# Mutating an antibody Fv against a Roseburia HTH protein

The target is an HTH cro/C1-type domain-containing protein from unclassified Roseburia.

Target sequence: MNIDILFKKEYNAIYKKIFPESENIMSWNLLKRERKMAKTITEKLAIYIADNHLSVTQVARDTAISEDKLQVGAKESLNATEFLELCSYLNVKPEELKKW

Starting Fv (heavy chain HC, light chain LC, each numbered sequentially): VH: QVQLTESGPGLVAPSQSLSITCTVSGFSLTSFGVHWVRQPPGKGLEWLVVIYVNGNTAYNSALKSRLSISKDNSKSQVFLKMNSLQTDDTAMYYCARRAGMDYWGQGTTLTVSS VL: DIELTQSPATLSVTPGDSVSLSCRASQSIELQLHWYQQKSHESPRLLIKYANMLDSGIPSRFSGSGSGTDFTLSINSVETEDFGMYFCQQSYTKVFTFGGGTKLEIK

This is the structural model for those sequences.
């Protein structure tokens, strides 16, 4: 089984579960094809957490995402599930991050 | 495009109150916090106050008793109030977004004079 | 409150020189230090965010370094449009503070 096809299916399913009313779905192909995009999105959300003076420790606890992915200068990128769960937690629409 | 615009009274007498409005466009007040910063003529920058997306605020320690901030998300407006104005409150007043303040308004001048 | 000390207060240079501006914090602020340029009669302009991240549209001759208490803004080969005031600002604590500024002026 192609691992990329499996991840795309899971991403779309998770996206629709979390954002059932959304008419704009950030493409899995766009996210995967642009590896800098995945790192950039992780960095944007880490900056968002810092900008809003949110506790990294509390966000990590509430989302079950490692603090290492939530700090400015994070070396590891969020995976697709973590990305969508973090956006939901922060009340941020994933498609709007490109405008940031 | 992101834009912030300050509007205020320009000239105010001592002991009166300042009310200034920051109107934003190109982003939502539910996405980013907004700060107020002032600069007296010929001097440096002084941070005043922030209002965050969830309505939480933080104030300059020396000015806290005289400052208040509020917002109306639906009108894209942030409101600054400062009481008991004195002549040394004369400054340019800016609003700016985010903690590393990537967009600033053009500023509005407040002169406190009798 | 966190005090930010900028040095030198004034730096006189010739276009083409490379310079470094210092900002020292009274306690660790980790990476939460930002740099701004302000030219006469203009609003401040963000150059560097979070110690070392170049803001969009800022020329690559600007760079930032440091963490904790000691921070540096570097300008490689100063151009005539770079003269003006430079401020650092911390966002580590709930109460934000600015440094006193460094004036970069033509020699």
């Amino acid at each position: 089984m192609n691992i990329d096809i499996l991840f795309k299916k899971e991403y779309n399913a998770i996206y629709k579960k979390i954002f059932p009313e959304s008419e704009n779905i950030m493409s899995w192909n766009l996210l995967k094809r642009e590896r800098k995009m995945a790192k950039t999105i992780t960095e944007k959300l880490a900056i968002y957490i810092a900008d809003n003076h949110l506790s990294v420790t509390q966000v990590a606890r509430d989302t079950a995402i490692s603090e290492d992915k939530l700090q400015v200068g994070a070396k590891e990128s969020l995976n697709a599930t973590e990305f969508l769960e973090l956006c939901s937690y922060l009340n941020v629409k994933p498609e709007e991050l490109k405008k940031w | 495009q992101v834009q912030l615009t300050e509007s205020g009274p320009g000239l105010v007498a001592p002991s009166q109150s300042l009310s200034i409005t920051c109107t934003v466009s190109g982003f939502s007040l539910t996405s980013f916090g907004v700060h107020w910063v002032r600069q007296p003529p010929g001097k440096g920058l002084e941070w005043l106050v922030v209002i965050y997306v969830n309505g939480n605020t933080a104030y300059n320690s020396a000015l806290k008793s005289r400052l208040s901030i509020s917002k109306d998300n639906s009108k894209s407006q942030v409101f600054l109030k400062m009481n008991s104005l004195q002549t040394d409150d004369t400054a340019m007043y800016y609003c700016a977004r985010r903690a590393g303040m990537d967009y600033w308004g053009q500023g509005t001048t407040l002169t406190v004079s009798s | 409150d966190i005090e930010l000390t900028q040095s030198p207060a004034t730096l006189s240079v010739t276009p083409g020189d490379s310079v470094s501006l210092s900002c020292r914090a009274s306690q660790s602020i980790e990476l939460q230090l930002h740099w701004y340029q302000q030219k006469s009669h203009e609003s401040p302009r963000l150059l560097i965010k979070y110690a070392n991240m170049l803001d969009s549209g800022i020329p690559s001759r600007f760079s930032g370094s440091g963490s904790g208490t000691d921070f540096t803004l570097s300008i490689n080969s100063v151009e005539t449009e770079d003269f003006g005031m430079y401020f650092c600002q911390q966002s580590y604590t709930k109460v934000f503070t600015f440094g006193g500024g460094t004036k970069l002026e033509i020699k």

All structures and binding effects here are inferred by computation, not observed in experiments.

## The CDR1 loops

The mutant HC S31Y scores above the starting design. HC Ser31 only grazes target Tyr48 and Asn52, whereas tyrosine lies against target Tyr48, Val92, Glu96 and Trp100 and hydrogen-bonds to the Lys93 backbone. Covering this partly hydrophobic patch probably outweighs the contacts lost by HC Tyr52 and LC Tyr92. This becomes the working design, the best so far and the basis for further mutations.

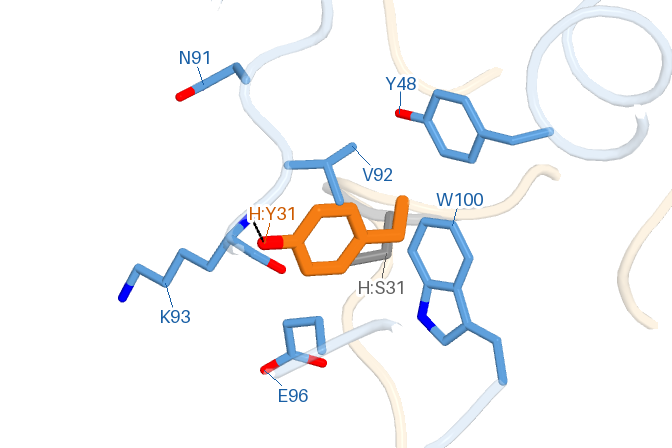
HC S31Y near target Tyr48, Val92, Lys93, Glu96 and Trp100, with the old side chain gray, the new one orange and the target blue. These views use one predicted model apiece and draw its polar contacts as dashes; the text goes by what most predictions agree on, which may be fewer bonds.

LC L31I scores level with the working design. Isoleucine rests on target Val72, which leucine only brushes, but the closer contact brings no clear gain and is not kept.

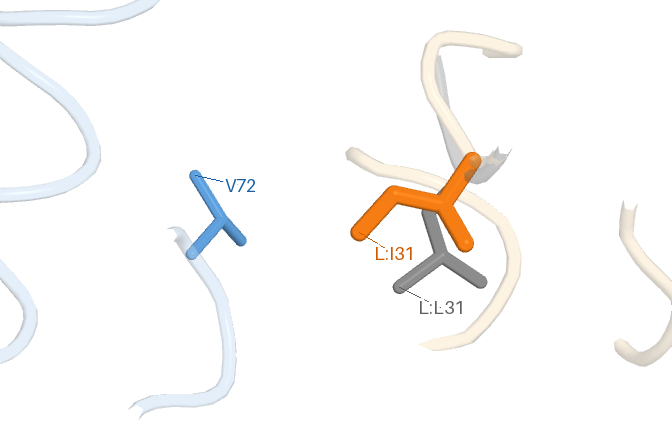
LC L31I beside target Val72.

Together, HC F32M and LC L31Y score far below the working design. Methionine keeps phenylalanine's contact with target Trp100, while the LC tyrosine finds no stable partner. HC Tyr31 also loses its bond to target Lys93, and HC Arg98 its packing on target Asp51, suggesting a disturbance that spreads to neighbors.

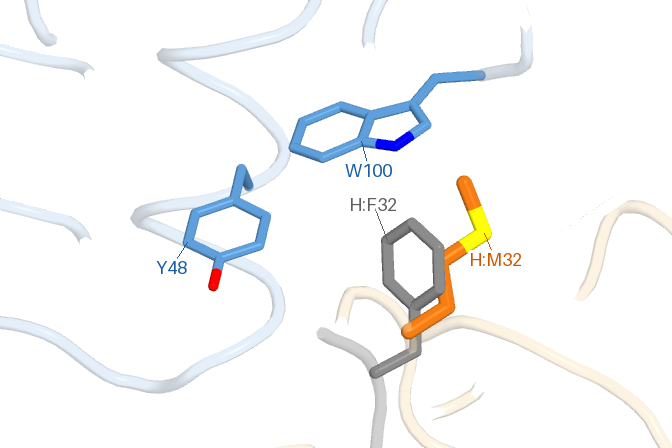
HC F32M with target Tyr48 and Trp100.

## HC Arg98 and its neighbors

HC G33L with HC R98Y scores far below the working design. Leucine reaches target Asp51, where glycine made no steady contact. Tyrosine still touches Asp51 but cannot replace arginine's salt bridge, and LC Met53 leaves target Ile47. Surrounding a carboxylate with bulky, uncharged groups is probably costly.

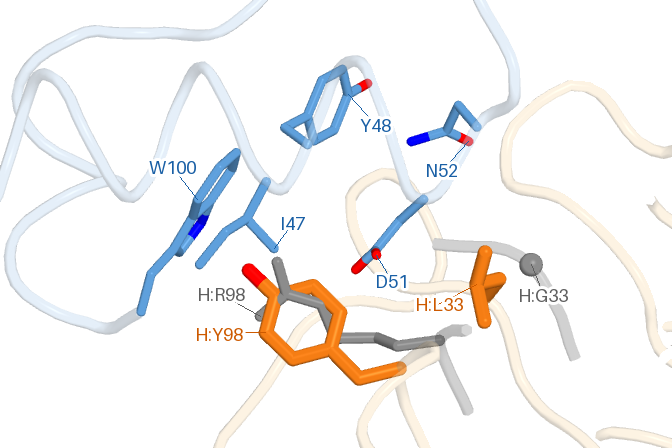
HC R98Y and HC G33L around target Asp51 and Asn52.

Combining HC Y31Q and HC R98Q also gives a mutant that scores far below the working design. HC Gln31 trades the ring's broad packing for a backbone hydrogen bond to target Tyr48. HC Gln98 hydrogen-bonds to target Asp51 without offsetting its charge. Either exchange could explain the drop.

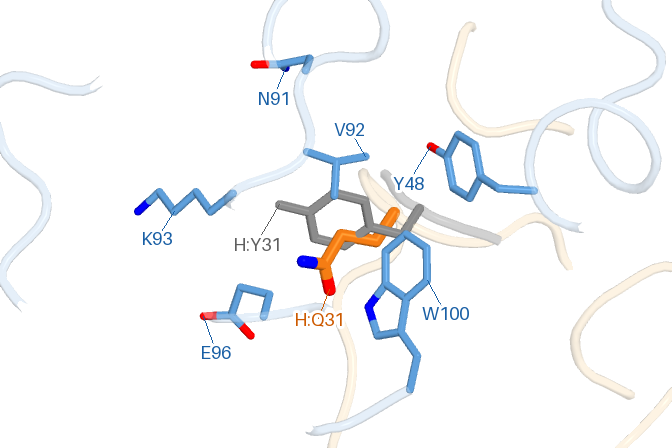
HC Y31Q with target Tyr48, Val92, Glu96 and Trp100.

## HC position 32 and target Trp100

On its own, HC F32M scores below the working design. Contact with target Trp100 survives, but HC Tyr31 and HC Arg98 lose the same contacts as in the earlier double mutant. Phenylalanine's rigid ring may brace these neighbors better than flexible methionine. The double mutant's steeper fall suggests that LC L31Y adds its own cost.

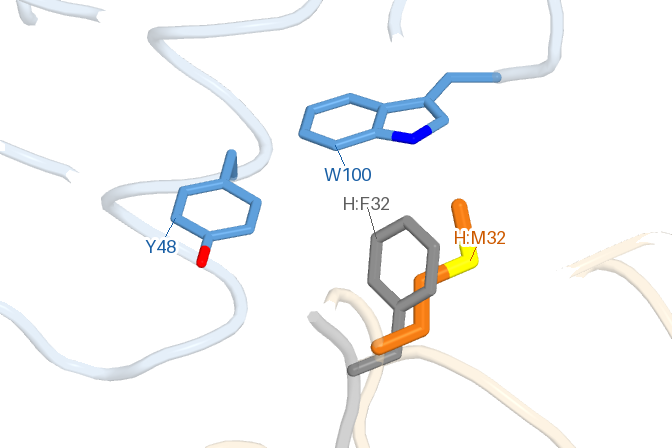
HC F32M beside target Tyr48 and Trp100.

The pair HC F32L and LC S91Y scores far below the working design. The original residues touch target Trp100 and, through a backbone hydrogen bond, target His53. The mutant cannot be placed reliably on the target, so there are no new contacts to explain the result.

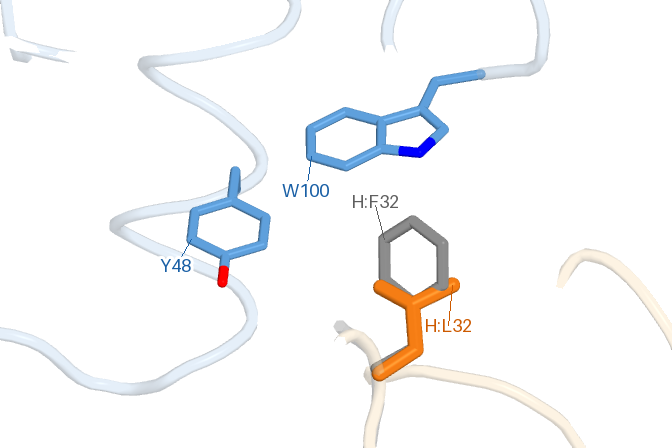
HC F32L laid onto the earlier design's pose, with target Tyr48 and Trp100.

HC F32Y scores about even with the working design and is not adopted. Tyrosine only skims target Trp100, while HC Tyr52 regains target Asn52. Since methionine keeps the Trp100 contact yet fares worse, an aromatic ring seems to matter more here than that contact itself.

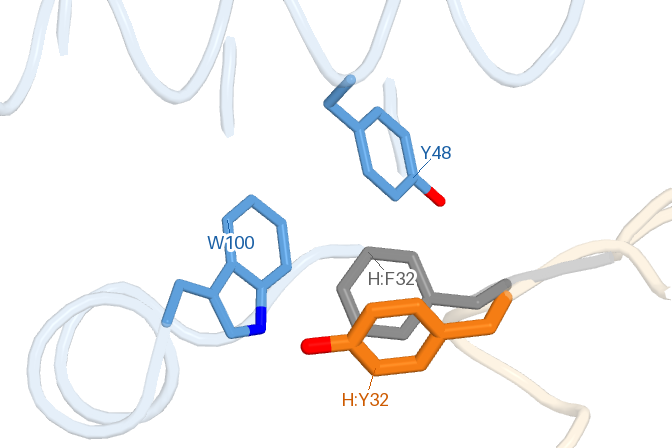
HC F32Y next to target Tyr48 and Trp100.

## Around target Asp51 and His53

With LC Y50I and LC Y92I, the mutant scores far below the working design. LC Ile50 retains target Ile47 and Val72 but loses Ala50 and the hydrogen bond to Asp51, and LC Met53 slips off target Glu43. LC position 92 stays marginal to target His53. Reduced coverage by LC position 50 is a plausible cause, though it is not isolated.

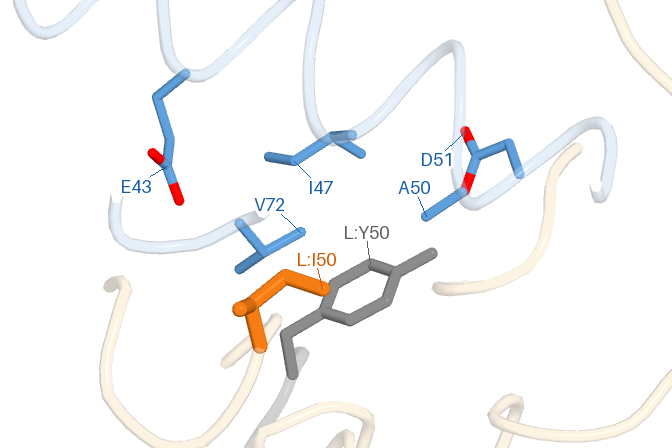
LC Y50I facing target Ile47, Ala50, Asp51 and Val72.

HC Y31T plus HC G100D scores below the working design. Of the tyrosine's partners, threonine keeps only target Trp100. Replacing glycine with aspartate also puts a negative charge close to target Asp51. Lost packing and repulsion may both contribute.

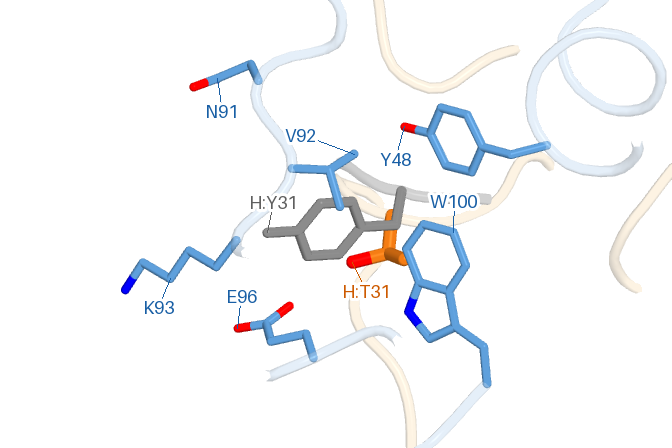
HC Y31T with target Tyr48, Val92, Glu96 and Trp100.

Pairing HC R98Y with LC F96Q yields a mutant that scores below the working design. The salt bridge to target Asp51 disappears, as does HC Ala99's packing there. LC position 96 hardly reaches target His53 before or after, so the missing charge is the likelier cause.

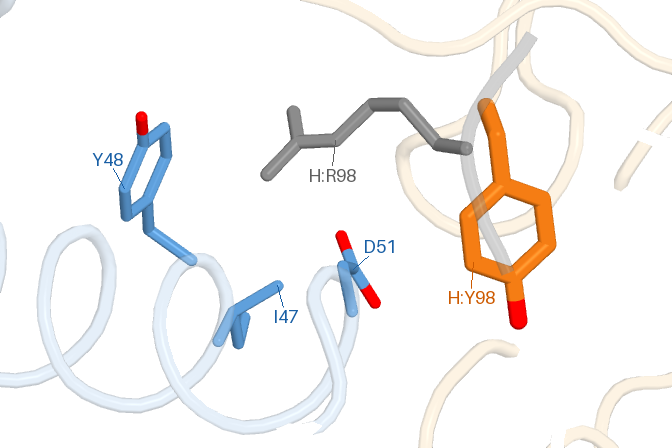
HC R98Y near target Ile47, Tyr48 and Asp51.

LC K94P scores on a par with the working design and is left aside. Proline sits against target His53 more closely than lysine, but hydrogen bonds from LC Ser91 to His53 and from HC Tyr31 to target Lys93 are lost. Gains and losses may cancel.

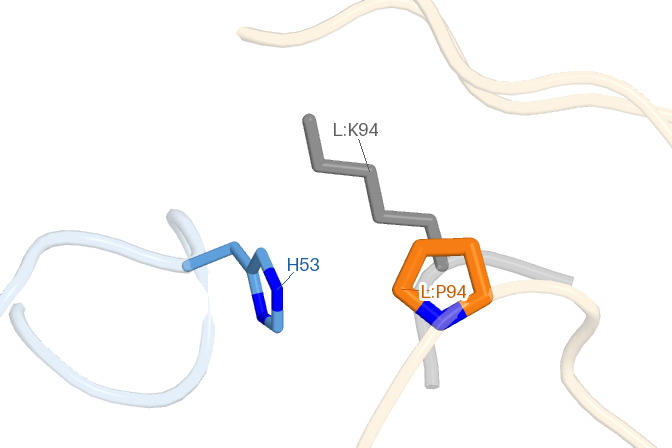
LC K94P beside target His53.

The mutant carrying LC M53Q and LC S91A scores far below the working design. Glutamine hydrogen-bonds to target Glu43 but gives up methionine's packing on Glu43 and Ile47. Alanine loses serine's backbone bond to target His53, perhaps through a loop shift, and HC Tyr31 again releases target Lys93. The mutations' separate costs are unknown.

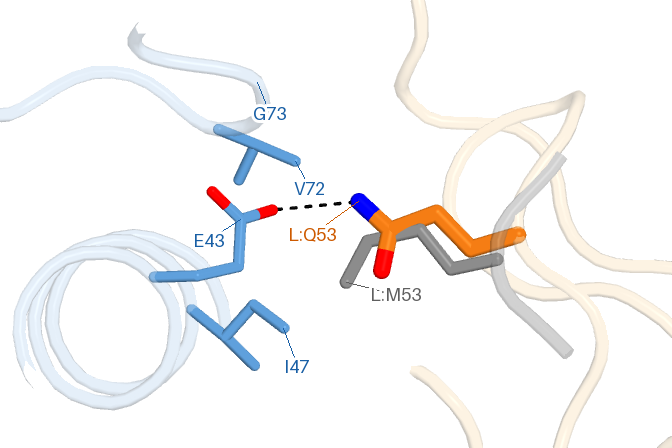
LC M53Q with target Glu43 and Ile47.

HC R98M alone scores below the working design. Methionine preserves packing on target Asp51 but forms no salt bridge. The HC Ala99 backbone gains a hydrogen bond to Asp51, while LC Tyr50 loses one. This single mutation is the clearest sign that arginine's charge matters.

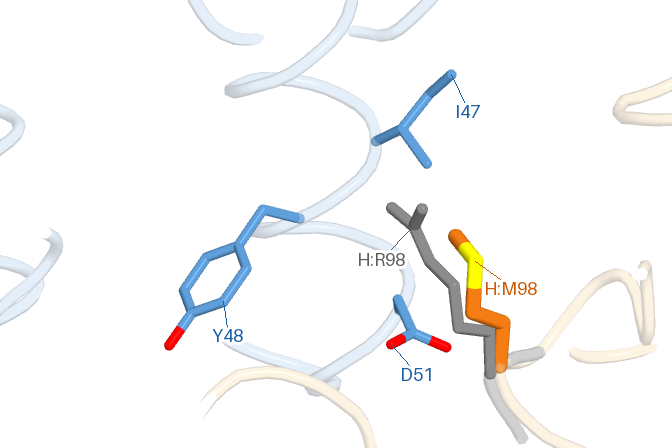
HC R98M near target Ile47, Tyr48 and Asp51.

## CDR-H1 and the light-chain edge

HC G33T scores above the working design. Unlike glycine, threonine lightly touches target Asp51 and Asn52. HC Tyr52 also returns to Asn52, and the HC Ala99 backbone hydrogen-bonds to Asp51. A small polar side chain may settle these loops without crowding them, with the Arg98 salt bridge on HC intact. The mutation joins HC S31Y in the working design.

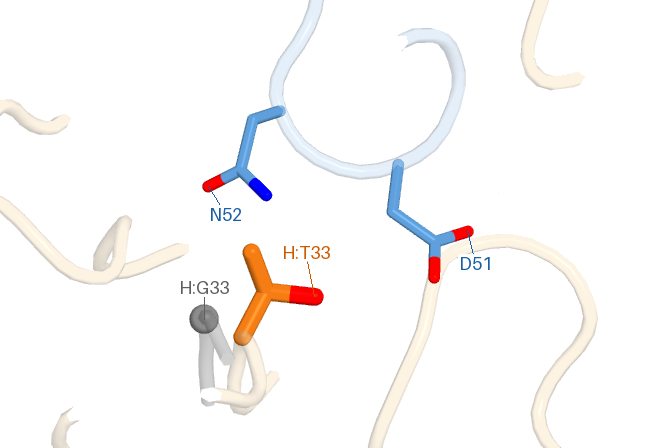
HC G33T beside target Asp51 and Asn52.

HC Y31R together with HC G100D scores below the updated working design. Arginine keeps tyrosine's contacts with target Val92 and Trp100, forms a salt bridge with Glu96, and bonds to the backbone of Asn91 instead of Lys93. HC Asp100 has no stable target contact. Although HC Thr33 now hydrogen-bonds to target Asp51, HC Arg98 loses its salt bridge there. The added acid may be responsible, but it is never tested alone.

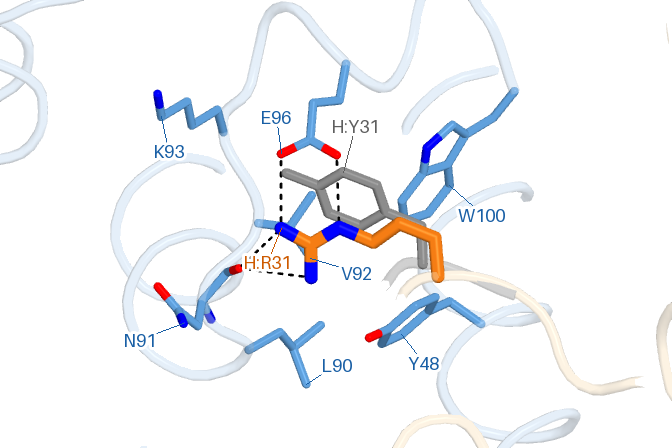
HC Y31R with target Asn91, Val92, Lys93, Glu96 and Trp100.

LC L31I combined with LC Y50F scores above the working design, and both mutations are kept. Isoleucine again closes onto target Val72. Phenylalanine preserves the ring's contacts with target Ile47, Ala50 and Val72 while dropping the hydrogen bond to Asp51, which therefore seems dispensable. LC L31I was neutral earlier, but in a different background, so the gain cannot be assigned to LC Y50F alone.

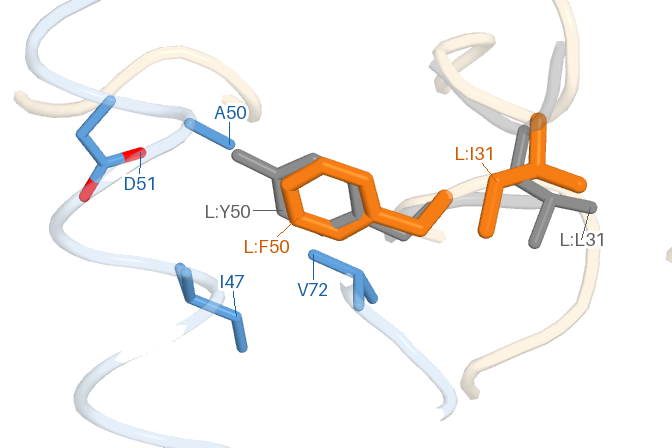
LC Y50F and LC L31I with target Ile47, Ala50, Asp51 and Val72.

## The whole interface

That last mutant is the best overall. It carries HC S31Y, HC G33T, LC L31I and LC Y50F, and scores far above the starting design, with a confidently predicted interface.

Final sequence: VH: QVQLTESGPGLVAPSQSLSITCTVSGFSLTYFTVHWVRQPPGKGLEWLVVIYVNGNTAYNSALKSRLSISKDNSKSQVFLKMNSLQTDDTAMYYCARRAGMDYWGQGTTLTVSS VL: DIELTQSPATLSVTPGDSVSLSCRASQSIEIQLHWYQQKSHESPRLLIKFANMLDSGIPSRFSGSGSGTDFTLSINSVETEDFGMYFCQQSYTKVFTFGGGTKLEIK

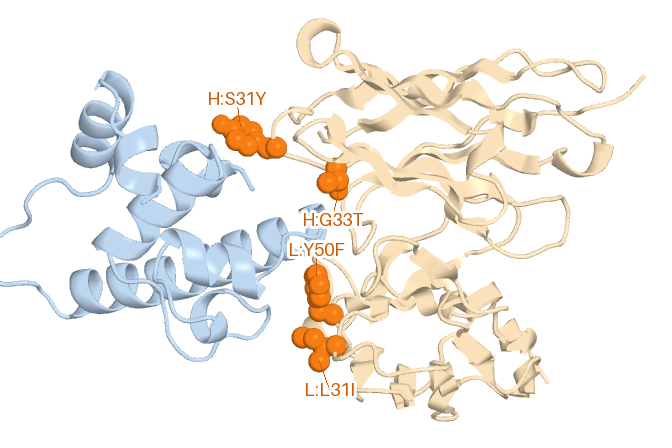
The final complex, with the target pale blue, the binder pale orange and side chains that differ from the start as orange spheres.

## What this target wants

The predictions favor a positive charge facing target Asp51, supplied by HC Arg98. Small residues suit its surroundings: HC Thr33 touches target Asp51 and Asn52, and HC Ala99 offers a backbone hydrogen bond. HC Tyr52, HC Val53 and LC Lys94 cover the adjoining target Asn52 and His53.

On either side, the models favor aromatic rings. HC Tyr31 spans target Val92, Glu96 and Trp100, with phenylalanine or tyrosine beside it at HC position 32. LC Phe50 covers target Ile47, Ala50 and Val72, flanked by hydrophobic LC Ile31 and Met53.

The predictions argue against removing the charge at HC position 98 or the ring at HC position 32. More tentatively, because these changes come only in pairs, they disfavor losing the rings at HC 31 and LC 50, adding bulk at HC 33 or LC 31, replacing LC Ser91 or Met53, and placing an acid at HC 100 near target Asp51.